User: A phenylalanine, with small glycines farther along its helix, marks a site on a bacterial DUF4145 domain-containing protein. What does a minibinder need there?

Target: MELHEVYASLEKDLLNQSEIELVLLKGHLILEQAINQHLLRYIDHEKNLDSLSLMFAKKVDLLNALEGSKPNVWQEYTPYIKRINKIRNKLAHQLNFDDYHDELKSWACDVIGYTPKTLNSHTTYRNTVAKAFCFLVGFLLGVCEARKEAAGI

Starting binder: DDDEDDEDDEDDEDEDRRRFRELVKKIRKLIEELAKKYPGNPFVGFLLIILDLAEEDGDDDDDGDDGLKFLKRLEKWILDIMKIFKGPR

Predicted starting complex, target first:
Amino acid sequence: MELHEVYASLEKDLLNQSEIELVLLKGHLILEQAINQHLLRYIDHEKNLDSLSLMFAKKVDLLNALEGSKPNVWQEYTPYIKRINKIRNKLAHQLNFDDYHDELKSWACDVIGYTPKTLNSHTTYRNTVAKAFCFLVGFLLGVCEARKEAAGI
Amino acid sequence: DDDEDDEDDEDDEDEDRRRFRELVKKIRKLIEELAKKYPGNPFVGFLLIILDLAEEDGDDDDDGDDGLKFLKRLEKWILDIMKIFKGPR
Repeated sequence: MELHEVYASLEKDLLNQSEIELVLLKGHLILEQAINQHLLRYIDHEKNLDSLSLMFAKKVDLLNALEGSKPNVWQEYTPYIKRINKIRNKLAHQLNFDDYHDELKSWACDVIGYTPKTLNSHTTYRNTVAKAFCFLVGFLLGVCEARKEAAGI
Repeated sequence: DDDEDDEDDEDDEDEDRRRFRELVKKIRKLIEELAKKYPGNPFVGFLLIILDLAEEDGDDDDDGDDGLKFLKRLEKWILDIMKIFKGPR
């Protein structure tokens, strides 16, 4: 998936999605594509990355290893990326994961840095989750683009 | 017409509204700087989307301080990204 297509997916597929479960599942897929764009700074072709058959969590670990201990502005958000992956995994593996709403609300508020008064309304809940995904995806892609520019690519 | 008194002696509850709107203006300027340096960069369009979402929810009502916290976090990561671009400053 091309980088501009990842941004387009946020606008088209995420921001207009009304079902909370779909926002979570699509947001997680788009977040993985943003991580893939970062990893493609180190791996020449997408098919080479795909051939590694890495799970989401392993992609995050690999990216952290490749970025190293140099000043890394996105490492602050790595715990949020890992948390949403755990929430999505629970949803995928449990027949009756009713607690995901509380975990998802908590995660989204931690990402955006505040808790809206009307968080329990469907519209506010959906918007808050969407904003959290936009924040994480945009931050990852923005760091990716900035590192490409600094390298002259 | 409004006068030159931007510090209007507003009530304390209006101070958070003013701080929020001023921070929105500051962030928008940072996004415009990125747009000038890197024309056609899709990150700029994405930043505008996030800022618009923050403005939709970030009225300076009783929760204005929380809206300011989000905007301050957004400003920080824009500035951090700009440092990676090896831009001036």

Model: Every structure and outcome here is a model's prediction, and none is measured. The starting binder, the initial working design, has no reliable placement on the target.

User: What do I49M, L53I and D63N do?

Model: Predicted affinity is about unchanged, so the working design stays. Binder Met49 meets target Glu11 and Leu15, Ile53 meets target Lys131, and Asn63 grazes a target loop, with no evident benefit.

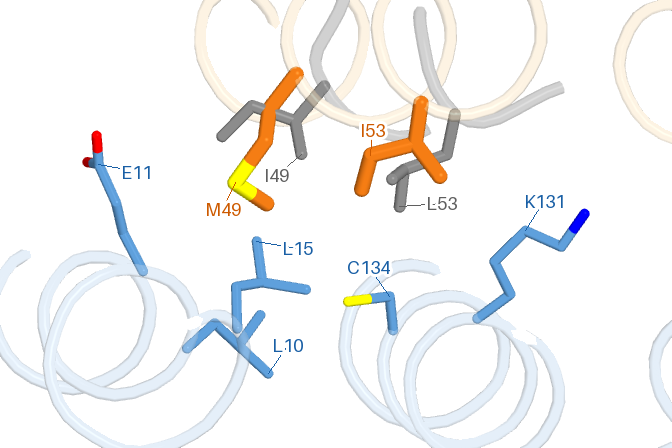
I49M and L53I near target Glu11, Leu15 and Lys131, with old side chains gray, new ones orange and target residues blue. Here and below, any dashes link polar atoms that lie close in one sampled model; a bond that most other predictions lack is treated as absent in the text.

User: And R73T, W77Y and F85R?

Model: They are expected to hurt and are dropped. All lie in the binder's third helix, but without a dependable pose, contacts cannot explain the loss.

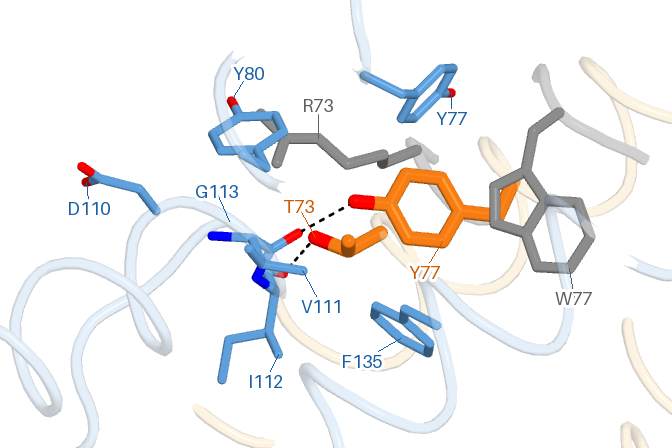
R73T and W77Y near target Tyr77, Ile112 and Phe135.

User: What about W77Y, I81Y and I84L?

Model: Predicted affinity holds roughly level. These third-helix mutations leave the binder's placement uncertain and are not kept.

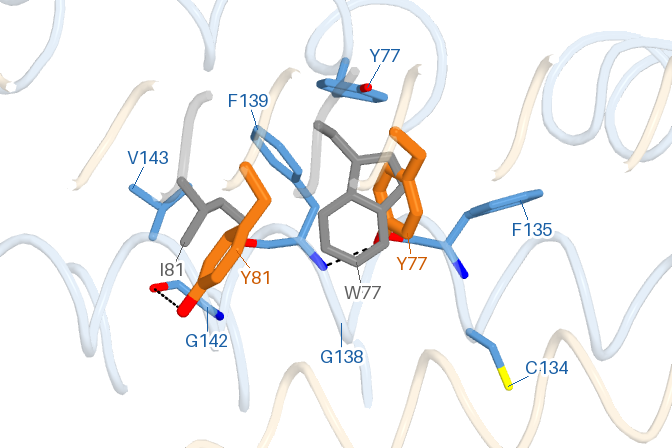
W77Y and I81Y near target Phe135, Phe139 and Gly142.

User: How do I50L, D57G and W77L fare?

Model: They are expected to make little difference, so the start remains the working design. Binder Leu50 rests against target Cys134 and Phe135, Leu77 against target Phe135 and Phe139, and Gly57 skims target Lys131. These mostly greasy contacts apparently do not suffice.

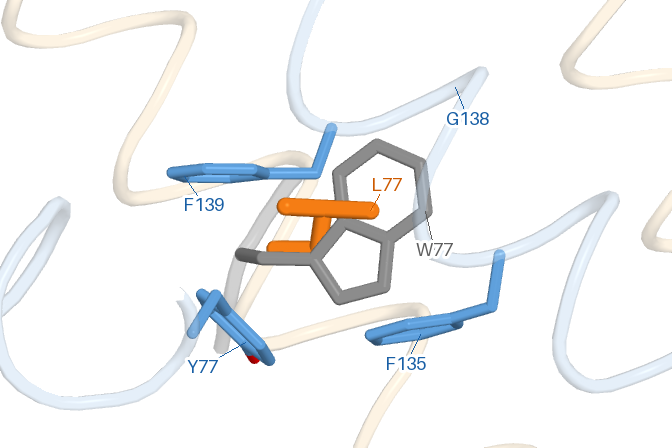
W77L near target Tyr77, Phe135 and Phe139.

User: And Y38H, R73T and W77H?

Model: This is expected to be a far stronger binder and becomes the working design. A defined pose appears: binder His38, in a loop, hydrogen-bonds to target Glu149, while Thr73 brushes target Tyr77 and Phe135. Binder His77 nestles against target Tyr77, Phe135 and Phe139 and hydrogen-bonds to that tyrosine. A compact polar ring plausibly suits this aromatic patch, though the trial isolates no single mutation.

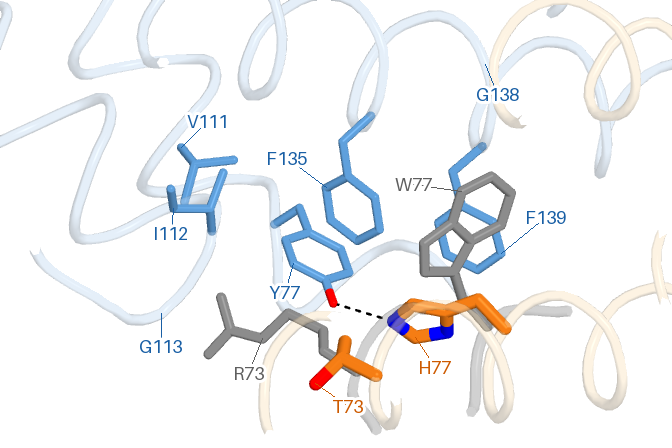
W77H and R73T near target Tyr77, Phe135 and Phe139.

User: What does F85R do alone?

Model: Predicted affinity increases, and the mutation is kept. Binder Phe85 lies against target Ala146 and Glu149, whereas Arg85 forms a salt bridge with that glutamate. A positive charge probably suits the acidic neighbor better than an oily ring, at least once the binder is seated. Binder Asp63 also gains contact with target Lys117.

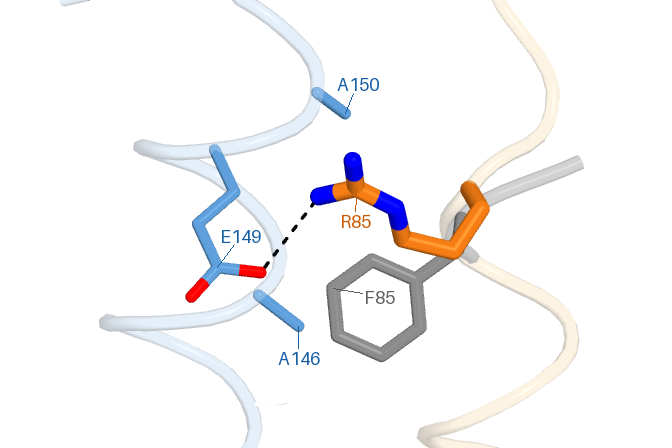
F85R near target Ala146 and Glu149.

User: What about I84F?

Model: It is expected to hurt greatly and is dropped. Binder Ile84 fits against target Val143, Ala146 and Arg147; with phenylalanine, no reliable pose remains. The ring may be too bulky for that spot.

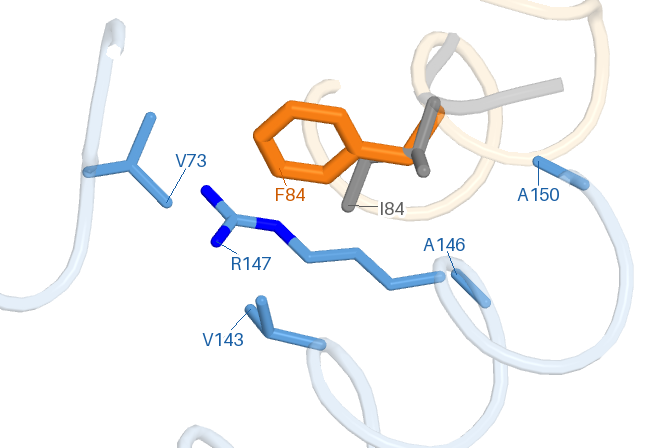
I84F near target Val143, Ala146 and Arg147.

User: And P42D?

Model: Predicted affinity decreases sharply, so proline stays. Pro42, in the binder's second helix, touches target Leu3, Leu141, Gly142 and Glu145, while the aspartate variant has no settled placement. A negative charge likely sits poorly among leucines and a glutamate.

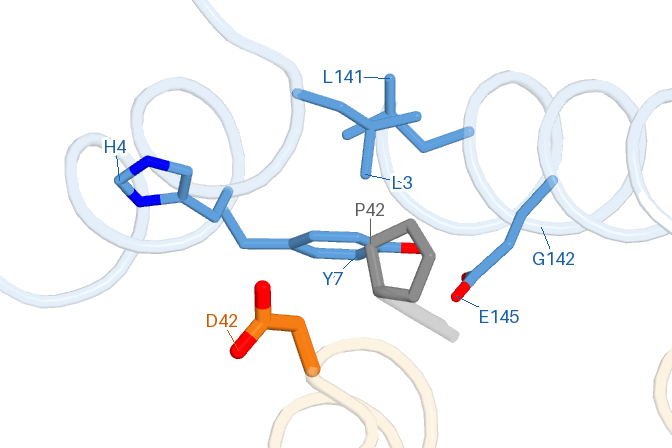
P42D near target Leu3, Leu141 and Glu145.

User: How do A54Y, D61S and D63F fare?

Model: They are expected to help and join the working design. Binder Ala54 only grazes target Lys131, but Tyr54 lies against it and hydrogen-bonds to target Tyr114. In the binder's loop, Ser61 keeps aspartate's hydrogen bond to the backbone of target Lys117, while Phe63 gives up steady contact. Unchanged binder Asp62 gains a hydrogen bond to target Tyr114 and a salt bridge with target Lys131. This polar network may explain the gain, which belongs to the mutations jointly.

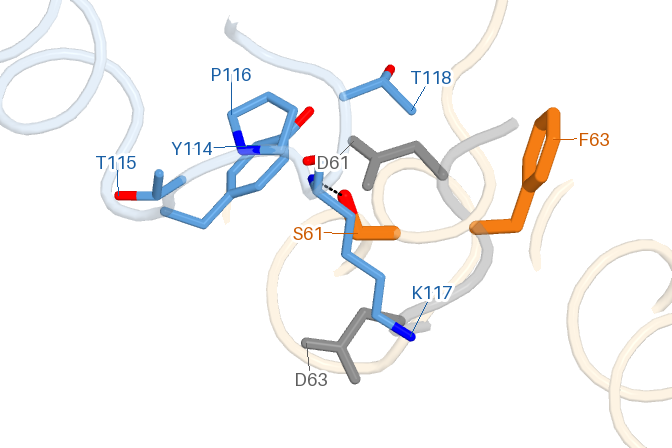
D61S and D63F near target Tyr114, Pro116 and Lys117.

User: What about D62W, D80V and I81W?

Model: This is expected to be a far weaker binder and is set aside. Binder Trp62 still touches target Tyr114 but loses aspartate's hydrogen bond and salt bridge. Binder Val80 retains the contact with target Val73. Binder Trp81 trades isoleucine's packing against target Phe139 and Val143 for hydrogen bonds to target Glu145 and the Gly142 backbone. Lost charge pairing or crowding between helices could be responsible.

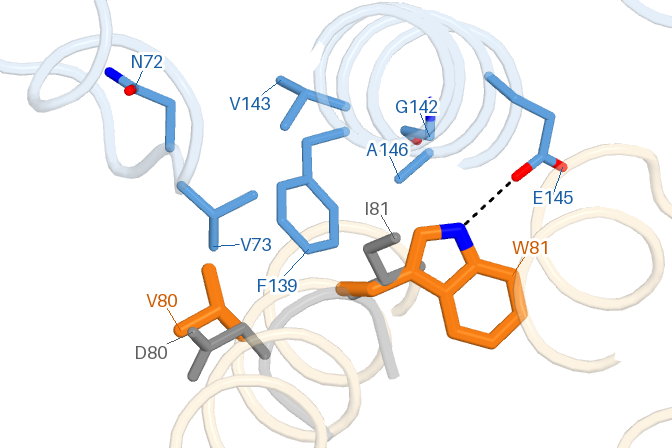
I81W and D80V near target Val73, Gly142 and Glu145.

User: And L53M, D62E and L74A?

Model: Predicted affinity decreases, and the working design stands. Binder Met53 keeps leucine's target partners, Leu15, Asn127, Ala130 and Lys131. Binder Glu62 preserves the salt bridge but loses the hydrogen bond to target Tyr114, and Ala74 scarcely reaches target Phe135, which leucine presses against. Either loss could matter.

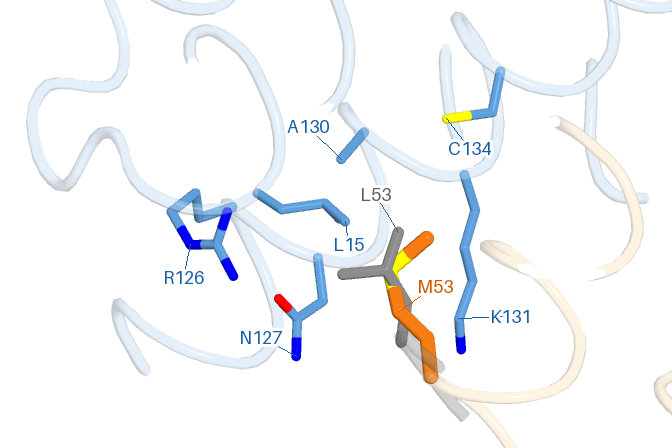
L53M near target Leu15, Asn127 and Lys131.

User: What do F43H, G45L and L53Y do?

Model: They are expected to hurt badly and are discarded. In the second helix, binder Phe43 covers target Gly138 and Phe139, Gly45 skims target Tyr7, and Leu53 sits by target Leu15 and Ala130. The variant has no trustworthy pose. Added polarity or bulk may disturb this face, but the causes cannot be separated.

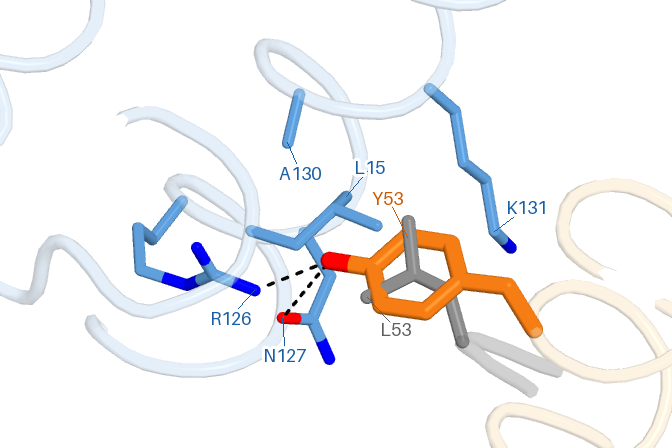
L53Y near target Leu15, Ala130 and Lys131.

User: How does I84F fare in the current working design?

Model: It is expected to give a weaker binder, so isoleucine stays. Both side chains touch target Ala146 and Arg147. Elsewhere, binder Asp62 loses packing with target Tyr114 and Pro42 gains contact with target Tyr7. These shifts do not clearly explain the result.

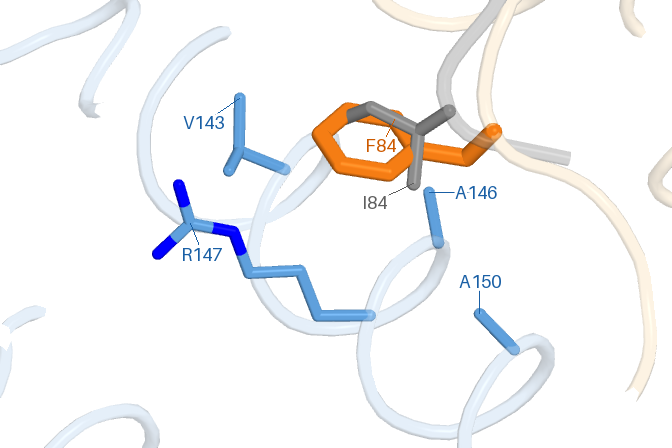
I84F near target Ala146 and Arg147.

User: And I84T?

Model: Predicted affinity decreases steeply, and the mutation is dropped. Isoleucine's contacts give way to an uncertain placement. Threonine is also branched, but smaller and polar; together with phenylalanine, it suggests that both shape and hydrophobicity matter here.

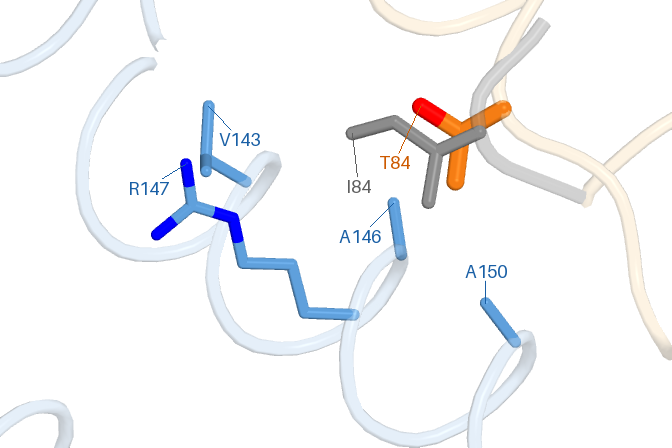
I84T near target Val143, Ala146 and Arg147.

User: What about P42D in this working design?

Model: It is again expected to hurt greatly and is not kept. Binder Pro42 rests on target Leu141, Gly142 and Glu145, and aspartate leaves no defined pose. Charge repulsion or the loss of proline's rigidity may be why.

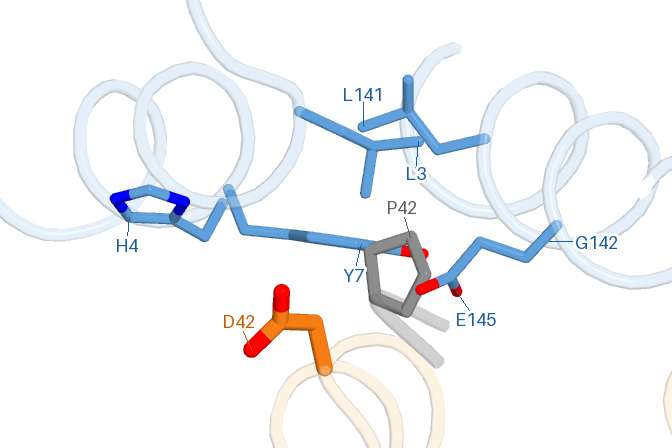
P42D near target Leu141, Gly142 and Glu145.

User: Which design comes out best, and what does this target want?

Model: The best carries Y38H, A54Y, D61S, D63F, R73T, W77H and F85R, and is expected to be a far stronger binder than the start.

Its sequence: DDDEDDEDDEDDEDEDRRRFRELVKKIRKLIEELAKKHPGNPFVGFLLIILDLYEEDGDDSDFGDDGLKFLKTLEKHILDIMKIRKGPR

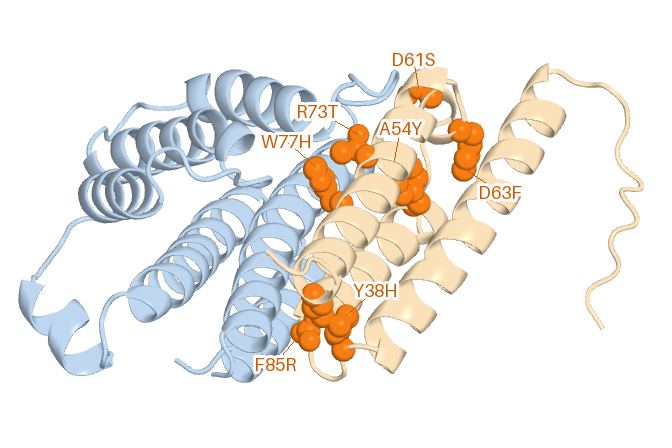
The final complex, target pale blue and binder pale orange, with side chains that differ from the start as orange spheres.

The predictions favor hydrophobic side chains along the target helix bearing Phe135 and Phe139, supplied by binder Pro42, Phe43, Phe46, Ile49, Ile50, Leu53, Phe70, Leu74, Ile81 and Ile84. Around that core they favor matched polar partners: binder His77 for target Tyr77, binder Tyr54 and Asp62 for target Tyr114 and Lys131, and binder Asp59 and Ser61 for the backbone of target Lys117. Binder Arg85, opposite target Glu149, is the only gain traced to a single mutation.

They disfavor aspartate at binder position 42, and phenylalanine or threonine at 84. Less certainly, since those mutations come in groups, they disfavor replacing binder Asp62, shrinking Leu74, or putting large rings at 53 and 81.